The target was an S1 motif domain-containing protein from Streptomyces, possibly a single domain of it.

Target sequence: MVNYEWDAVKQEFPFGAEVAGAVERVASFGIFISIEGVRRYGALADVAGMHKRDDDDSVLIWPEVGESITGVVVGHSEHNQQLKLHLT

Starting antibody Fv, numbered sequentially along each chain: VH: QVQLQESGPGLVKPSETLSLTCTVSGYSDEYGLGSGWIRQPPGKGLEWIGSIYTSGLTLYNPSLKTRVTISVDTSKNQFSLKLSSVTAADTAVYYCARVFAFFEPDDPGNYELEVIWGQGTMVTVSS VL: QSALTQPPSASGSPGQSVTISCTGTSSDVGGFDYISWYQQHPGKAPKLMIYENTNRPSGVPDRFSGSKSGNTASLTVSGLQAEDEADYYCSSDIIVGNHVFGGGTKLTVL

Here is the predicted structure of the unmutated complex.
Amino acid sequence: MVNYEWDAVKQEFPFGAEVAGAVERVASFGIFISIEGVRRYGALADVAGMHKRDDDDSVLIWPEVGESITGVVVGHSEHNQQLKLHLT
Amino acid sequence: QVQLQESGPGLVKPSETLSLTCTVSGYSDEYGLGSGWIRQPPGKGLEWIGSIYTSGLTLYNPSLKTRVTISVDTSKNQFSLKLSSVTAADTAVYYCARVFAFFEPDDPGNYELEVIWGQGTMVTVSS
Amino acid sequence: QSALTQPPSASGSPGQSVTISCTGTSSDVGGFDYISWYQQHPGKAPKLMIYENTNRPSGVPDRFSGSKSGNTASLTVSGLQAEDEADYYCSSDIIVGNHVFGGGTKLTVL
């Protein structure tokens, strides 16, 4: 079945679109993000999309649950209807 | 079934560069998060060397950082390790590993992780 | 890098429970610290037993359980079997060649 709701999210958030949201959950490989204004669909920023520490580029900065974030869309995961983000 | 296999010379002379390749076979691209190198000197514990992600991001163990390069060749499903200026202290079994996340199709916050390791290859640094 | 301290050895009789500790120092990166546990039999590659403090991958028996309180993580092996005799390593940070491994614990089944 065609998922019109997911198609609408992809149209609003194409590659390169800016996204605002909040950290919903932290995993060992990245963070799950609730998207501002989107009820059913979320985003993931994996470790490649996260910030590095200014004084040590081998260390990632992990935001906390509830923290506001912004990012850009770098992909759409059709398997699980998820946006992929790089944090800005 | 995803499988990883290390390859490269088992004997390296002091001051030279240790060079290993890990070949990944099976279906892995959709769920792969990243790959890494770990070593274990005989009779000793595990030591992380570094990791590389599909984006090209690399992270290295600070104690090895100046001597280590990890790279990926996606066309061959391979990633590699180079460790320069080796000494006897670099004698170890070298493992490659790859991490996978399997997401539930309709619940992307529900996932399972899996780590697949190669069998390991012994590298001896000796004159 | 944070150091992870494990006891060098642990032992128990078949059917008993054994707990292996993994004590770290606080991280200065977000205060966030997920612990993984790996089992390694002699001559074999490590196998992931626990990730994100408490989660078992498919195929790992539920007699292996993980927990974390403060700076100490624990792996508990209940109902010990001879096949559980192995080295066990904790690790921190992200999965994929985890950034820090503990020194390892040799578990002996008596």
């Amino acid at each position: 079945m065609v998922n019109y709701e997911w198609d609408a999210v992809k149209q609003e958030f194409p590659f390169g679109a800016e996204v605002a949201g909040a950290v919903e959950r932290v995993a060992s490989f990245g963070i799950f993000i609730s998207i501002e204004g989107v009820r059913r669909y979320g985003a993931l920023a994996d470790v490649a999309g996260m910030h590095k520490r200014d004084d040590d580029d081998s260390v990632l900065i992990w935001p906390e649950v509830g923290e506001s974030i912004t990012g850009v869309v770098v992909g759409h995961s059709e398997h699980n209807q998820q946006l992929k983000l790089h944090l800005t | 079934q995803v499988q990883l296999q290390e390859s490269g010379p088992g004997l390296v002379k002091p001051s030279e560069t240790l060079s290993l390749t890990c070949t990944v076979s099976g279906y892995s691209d959709e769920y792969g998060l990243g790959s890494g190198w770990i070593r274990q000197p005989p009779g000793k514990g595990l030591e992380w060397i570094g990791s590389i992600y599909t984006s090209g991001l690399t992270l290295y163990n600070p104690s090895l950082k100046t001597r280590v390069t990890i790279s990926v060749d996606t066309s061959k499903n391979q990633f590699s390790l180079k460790l320069s200026s080796v000494t006897a202290a670099d004698t170890a079994v070298y493992y490659c590993a790859r991490v996978f996340a399997f997401f539930e199709p309709d619940d992307p916050g529900n996932y399972e992780l899996e780590v697949i390791w190669g069998q390991g290859t012994m590298v001896t640094v000796s004159s | 890098q944070s150091a992870l301290t494990q006891p060098p050895s642990a032992s128990g009789s078949p059917g008993q429970s054994v707990t292996i500790s993994c004590t770290g120092t606080s991280s200065d990166v977000g205060g966030f610290d997920y612990i993984s546990w790996y089992q390694q039999h002699p001559g074999k590659a490590p196998k992931l037993m626990i990730y994100e403090n408490t989660n078992r991958p498919s195929g790992v028996p539920d007699r292996f359980s993980g927990s974390k309180s403060g700076n100490t993580a624990s792996l508990t092996v209940s109902g010990l079997q001879a096949e559980d005799e192995a080295d066990y390593y904790c690790s921190s940070d992200i999965i994929v060649g985890n950034h820090v491994f503990g020194g390892g614990t040799k578990l002996t089944v008596l």

All structures and outcomes here were computed, and none was measured.

Trial 1 introduced light p.Tyr34Phe in CDR-L1. The tyrosine had hydrogen-bonded to the backbone of target Val26 and lain against Val26, Ala27 and Ser28. Predicted binding was about the same, and the starting design remained the current lead. Phenylalanine kept the packing without the hydrogen bond, while light Phe32 reached target Trp62. Either the hydroxyl contributed little or the new contact offset its loss.

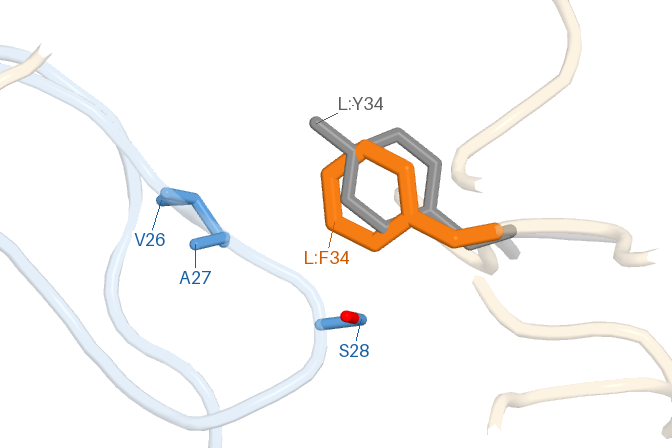
Light p.Tyr34Phe beside target Val26, Ala27 and Ser28, with the old side chain gray, the new one orange and target residues blue. Each close-up shows one of several predicted models, with close polar atoms joined by dashes; only those that persist from model to model count as bonds in the text.

Trial 2 made light p.Phe32Leu, at a CDR-L1 residue with no consistent target contact. The ranking hardly moved, and the mutation was dropped. Leucine also stayed clear of the target, which probably explained the indifference.

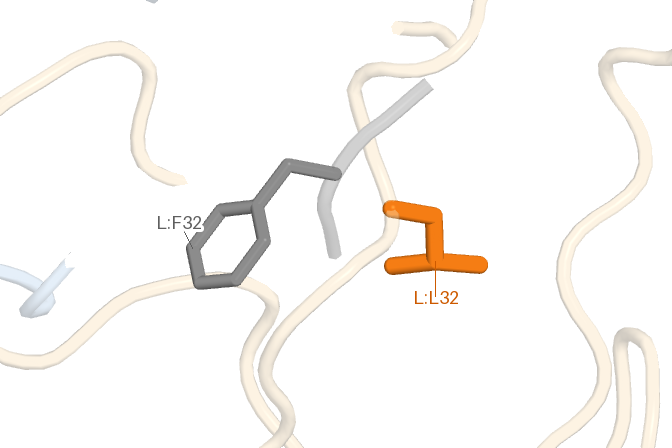
Light p.Phe32Leu, with the old binder overlaid on the new pose and no target residue near enough to draw.

In trial 3, heavy p.Gly109Asn replaced a CDR-H3 glycine whose backbone hydrogen-bonded to target Arg25. The variant came out level in the prediction and was not kept. Asparagine preserved that bond, added one to target Glu24 and rested against target Phe32, but heavy Leu57 left target Lys52. The gains and the loss may have cancelled.

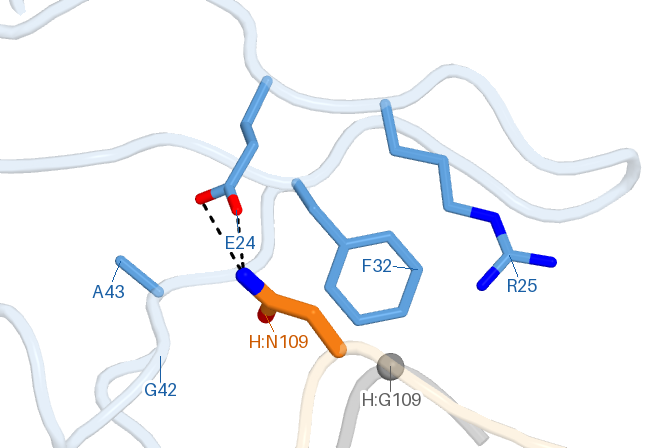
Heavy p.Gly109Asn with target Glu24, Arg25, Phe32, Gly42 and Ala43.

Trial 4 tested heavy p.Leu59Arg in CDR-H2, where leucine had touched target Ser58. Predicted binding was essentially unchanged, so the current lead stood. Arginine still met Ser58 and hydrogen-bonded to the backbone of target Asp57. It also brought positive charge near target Lys52, which lost its contact with heavy Leu57, perhaps offsetting the new bond.

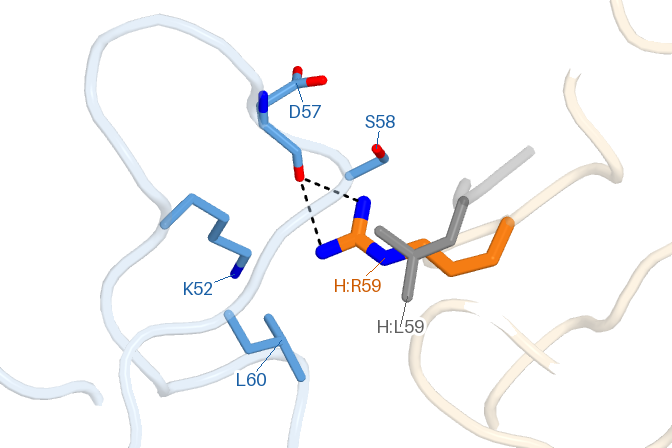
Heavy p.Leu59Arg with target Lys52, Asp57, Ser58 and Leu60.

Light p.Ile94Val, in trial 5, shortened a CDR-L3 residue that only grazed target Ser28. It ranked alongside the current lead and was set aside. Valine made no lasting contact, suggesting that the original touch had been worth little.

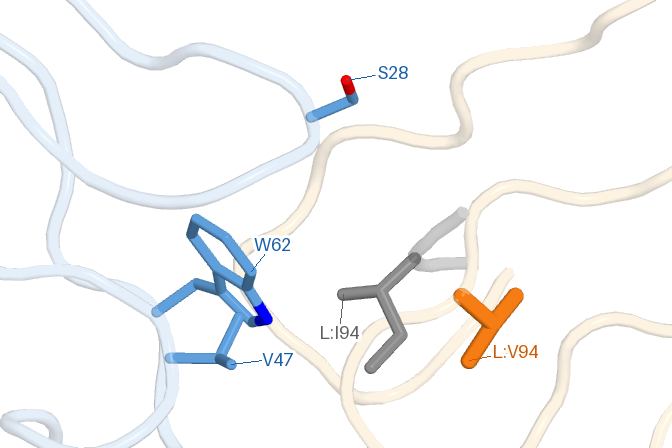
Light p.Ile94Val with target Ser28, Val47 and Trp62.

Trial 6 used heavy p.Leu59Gly to remove the side chain lying against target Ser58. The prediction showed no real difference, and leucine was retained. Glycine did not engage the target, and heavy Leu57 again parted from target Lys52. In this pose, heavy position 59 apparently carried little of the interface.

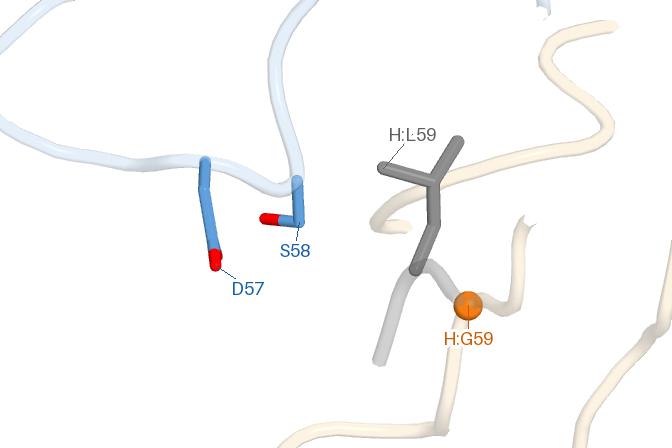
Heavy p.Leu59Gly with target Asp57 and Ser58.

Trial 7 introduced heavy p.Gly32Tyr in CDR-H1, at a glycine without any regular target contact. The variant came out far ahead in the prediction and became the current lead. Tyrosine made no steady contact either, but the pose shifted: heavy Pro108 gained packing against target Arg39 and Tyr41, while heavy Phe103 left target Phe32. The effect seemed indirect. Replacing a flexible glycine with a bulky ring may have constrained CDR-H1 or repositioned the neighboring loops.

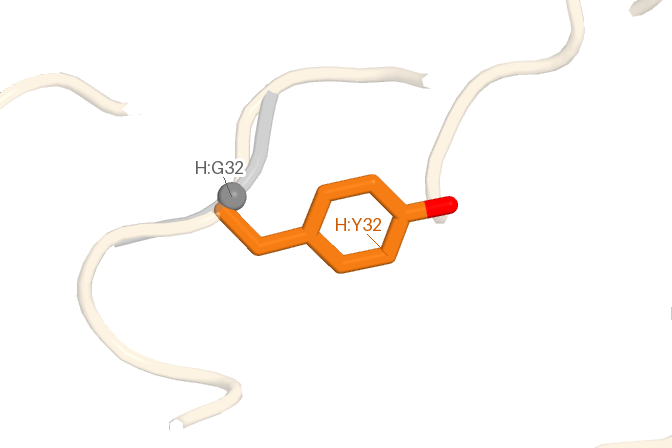
Heavy p.Gly32Tyr, with no target residue near enough to draw.

Trial 8 added light p.Ile95Thr in CDR-L3, where isoleucine had stayed off the target. This was predicted to improve binding, and the design carrying both mutations became the current lead. Threonine merely brushed target Ser28. A smaller, polar side chain might have suited the vicinity of that serine, but so faint a contact did not explain the gain.

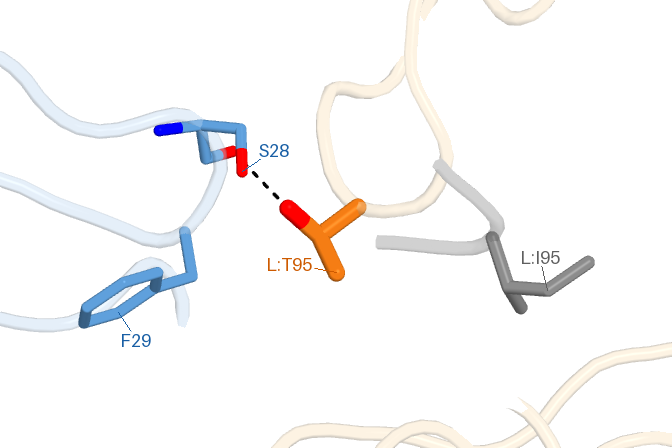
Light p.Ile95Thr near target Ser28 and Phe29, with the old binder overlaid on the new pose.

In trial 9, heavy p.Leu57Thr changed a CDR-H2 leucine that rested on target Lys52. Predicted binding was weaker, and the mutation was discarded. Threonine only skimmed target Ala48 and Lys52. Heavy Ser55 lost its packing and hydrogen bond with the Ala48 backbone, and heavy Phe103 lost its backbone bond to target His79. Leucine's longer nonpolar side chain probably fitted better along the hydrocarbon part of the lysine.

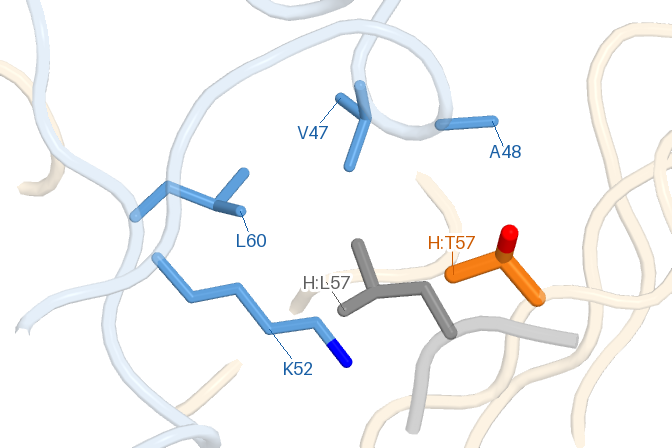
Heavy p.Leu57Thr with target Val47, Ala48, Lys52 and Leu60.

Trial 10 made heavy p.Tyr31Asp in CDR-H1. In the current lead, this tyrosine hydrogen-bonded to target Asp46 and lay against target Lys84. The variant ranked lower and was not adopted. Aspartate bonded to target His79 instead, and heavy Tyr53 and Ser55 let go of target Ala48, although heavy Leu57 moved onto it. A short carboxylate probably could replace neither the ring's packing nor the hydroxyl's donation to an acidic partner.

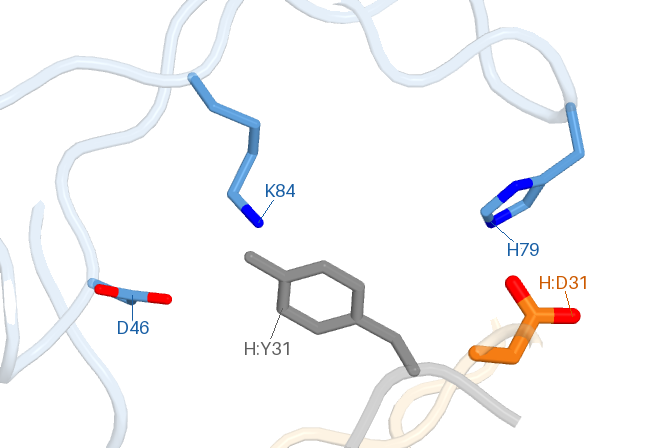
Heavy p.Tyr31Asp with target Asp46, His79 and Lys84.

Light p.Asp33Arg, in trial 11, reversed the charge of a CDR-L1 residue that had no persistent target contact. It came out behind in the prediction, so aspartate stayed. Arginine reached target Val26, but heavy Tyr53 and Ser55 lost target Ala48. Valine offered the charge no partner, and the distant losses hinted at a small change in how the antibody sat.

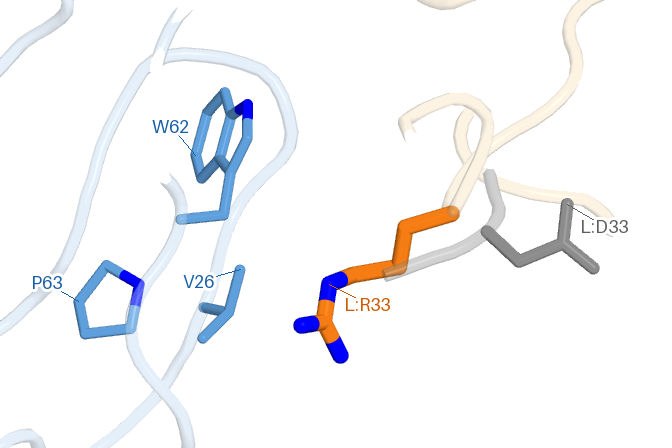
Light p.Asp33Arg with target Val26, Trp62 and Pro63.

Trial 12 tested heavy p.Phe103Tyr in CDR-H3. The phenylalanine had packed against target Phe29 and Asn80, with its backbone hydrogen-bonded to target His79. The mutation was predicted to impair binding severely and was rejected. Tyrosine held only Phe29, and the contacts of heavy Tyr53 and Ser55 with target Ala48 disappeared as heavy Leu57 picked up target Val47. The site likely had no room or polar partner for the added hydroxyl.

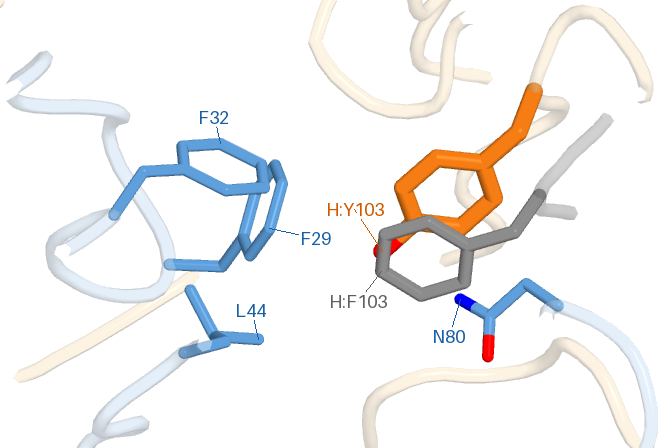
Heavy p.Phe103Tyr with target Phe29, Phe32, Leu44 and Asn80.

Trial 13 introduced heavy p.Leu59Phe, at a leucine that by then touched target Lys52, Ser58 and Leu60. Predicted binding was weaker, leaving the current lead in place. Phenylalanine retained only Ser58, and heavy Tyr53 and Ser55 came off target Ala48. The position had been tolerant in the starting pose, but its broader contact now seemed to require leucine's shape as well as its hydrophobicity.

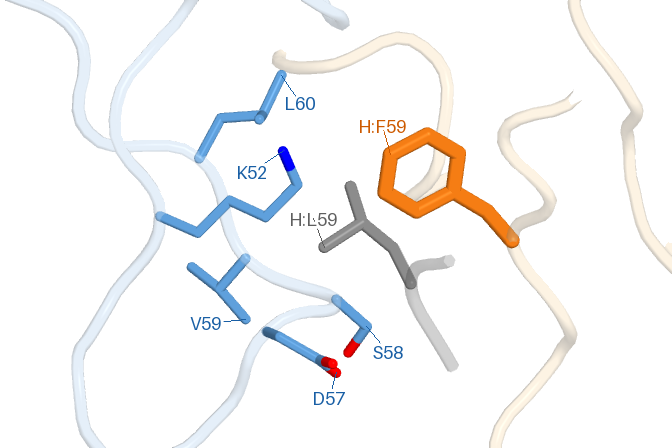
Heavy p.Leu59Phe with target Lys52, Asp57, Ser58, Val59 and Leu60.

In trial 14, heavy p.Tyr111Ser removed a CDR-H3 ring that spread across target Arg25, Ala27, Phe29 and Phe32, from a residue that also hydrogen-bonded to Arg25. The variant ranked far lower and was abandoned. No reliable pose emerged, so serine's contacts could not be described. It was presumably too small to cover this largely nonpolar patch.

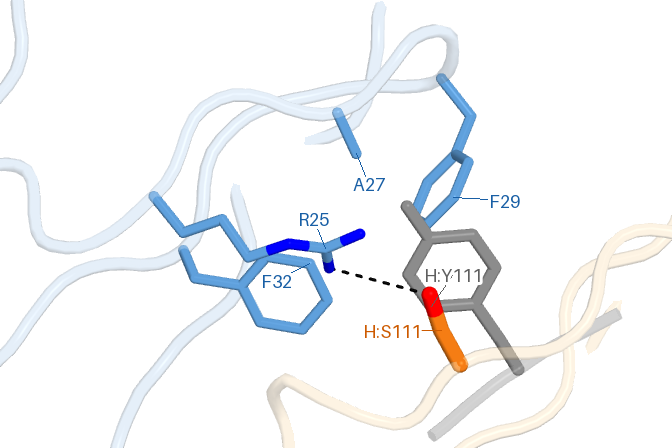
Heavy p.Tyr111Ser with target Arg25, Ala27, Phe29 and Phe32.

Trial 15 made light p.Asp93Leu in CDR-L3, where aspartate had lightly touched target Ser28. This was predicted to destabilize the complex and was not carried forward. Leucine sat more fully against Ser28, but heavy Phe103 and Pro105 both lost target His79. Extra nonpolar contact with a polar serine may have been poor compensation for disturbing CDR-H3.

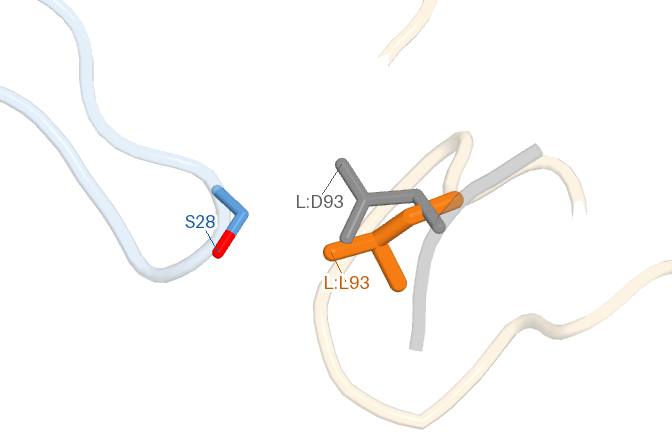
Light p.Asp93Leu with target Ser28.

Heavy p.Pro108Glu, in trial 16, replaced a CDR-H3 proline nestled against target Arg39, Tyr41, Asn80 and Gln82. Predicted binding was much weaker, and proline was kept. Glutamate just grazed target Arg25 and Tyr41, forming no salt bridge despite the nearby arginines. CDR-H2 contacts with target Ala48 and Lys52 were also lost. Proline had probably supplied both a compact packing surface and a rigid loop shape.

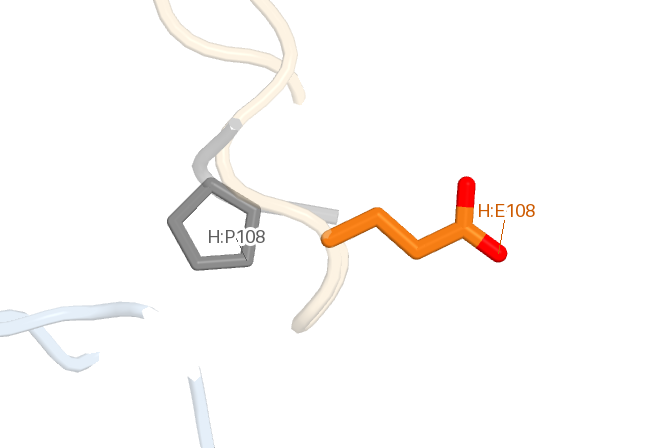
Heavy p.Pro108Glu, with the old binder overlaid on the new pose and no target residue near enough to draw.

Trial 17 applied heavy p.Leu59Arg to the current lead, whose leucine lay against target Lys52, Ser58 and Leu60. This time it came out far behind in the prediction and was dropped. Arginine touched Ser58 and hydrogen-bonded to its backbone, but gave up Lys52 and Leu60. Heavy Tyr53 and Ser55 lost target Ala48, while heavy Leu57 gained target Val47. The contrast with trial 4 suggested that the mutation became costly once leucine had more packing to lose.

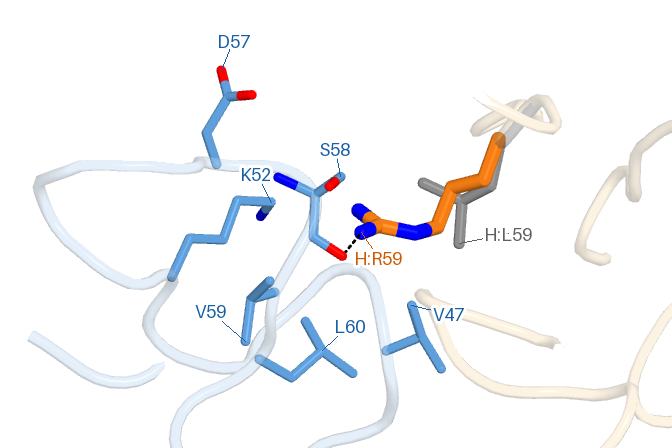
Heavy p.Leu59Arg near target Lys52, Asp57, Ser58 and Leu60, with the old binder overlaid on the new pose.

Trial 18 tested heavy p.Gly109Ser, at the glycine whose backbone bonded to target Arg25. The variant ranked much lower and was not retained. Serine kept that bond, yet heavy Tyr53 and Ser55 lost target Ala48. Local contacts did not account for the drop. Since the larger asparagine had been tolerated in the starting design, any need for glycine may have been specific to the shifted pose.

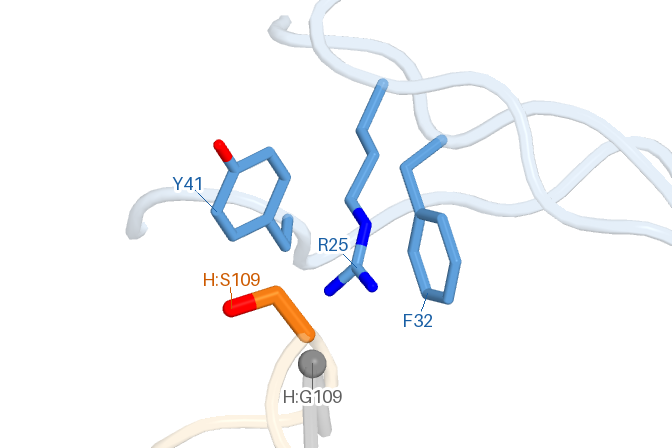
Heavy p.Gly109Ser with target Arg25, Phe32 and Tyr41.

The best design overall came from trial 8 and carried heavy p.Gly32Tyr and light p.Ile95Thr. It ranked far above the start, with a moderately confident predicted interface.

Final sequence: VH: QVQLQESGPGLVKPSETLSLTCTVSGYSDEYYLGSGWIRQPPGKGLEWIGSIYTSGLTLYNPSLKTRVTISVDTSKNQFSLKLSSVTAADTAVYYCARVFAFFEPDDPGNYELEVIWGQGTMVTVSS VL: QSALTQPPSASGSPGQSVTISCTGTSSDVGGFDYISWYQQHPGKAPKLMIYENTNRPSGVPDRFSGSKSGNTASLTVSGLQAEDEADYYCSSDITVGNHVFGGGTKLTVL

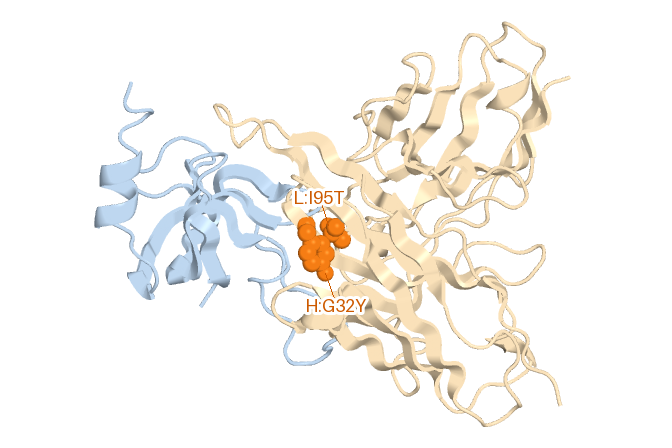
The whole final complex, with the target pale blue, the binder pale orange and the side chains of heavy p.Gly32Tyr and light p.Ile95Thr as orange spheres.

For this target, the predictions favored a CDR-H3 with aromatic cover for target Phe29 and its surroundings: tyrosine at heavy 111 and phenylalanine, without a hydroxyl, at heavy 103. They also favored proline at heavy 108 against target Arg39, Tyr41, Asn80 and Gln82, followed by glycine at heavy 109. Elsewhere they preferred heavy Tyr31 reaching target Asp46 and Lys84, and leucines at heavy 57 and 59 along target Lys52. Light Tyr34 and Glu52 hydrogen-bonded to target Val26 and Ser28, respectively, though the former bond seemed dispensable at the start and the latter residue was never varied.

Both predicted gains, heavy Tyr32 and light Thr95, came from positions with little or no direct contact. The predictions argued against shrinking the main packing residues, placing charge at heavy 31, 59 or 108, and replacing light Asp33 with arginine or light Asp93 with leucine. Loss of the heavy Tyr53 and Ser55 contacts with target Ala48 accompanied most setbacks, making it a useful warning sign, though not a demonstrated cause.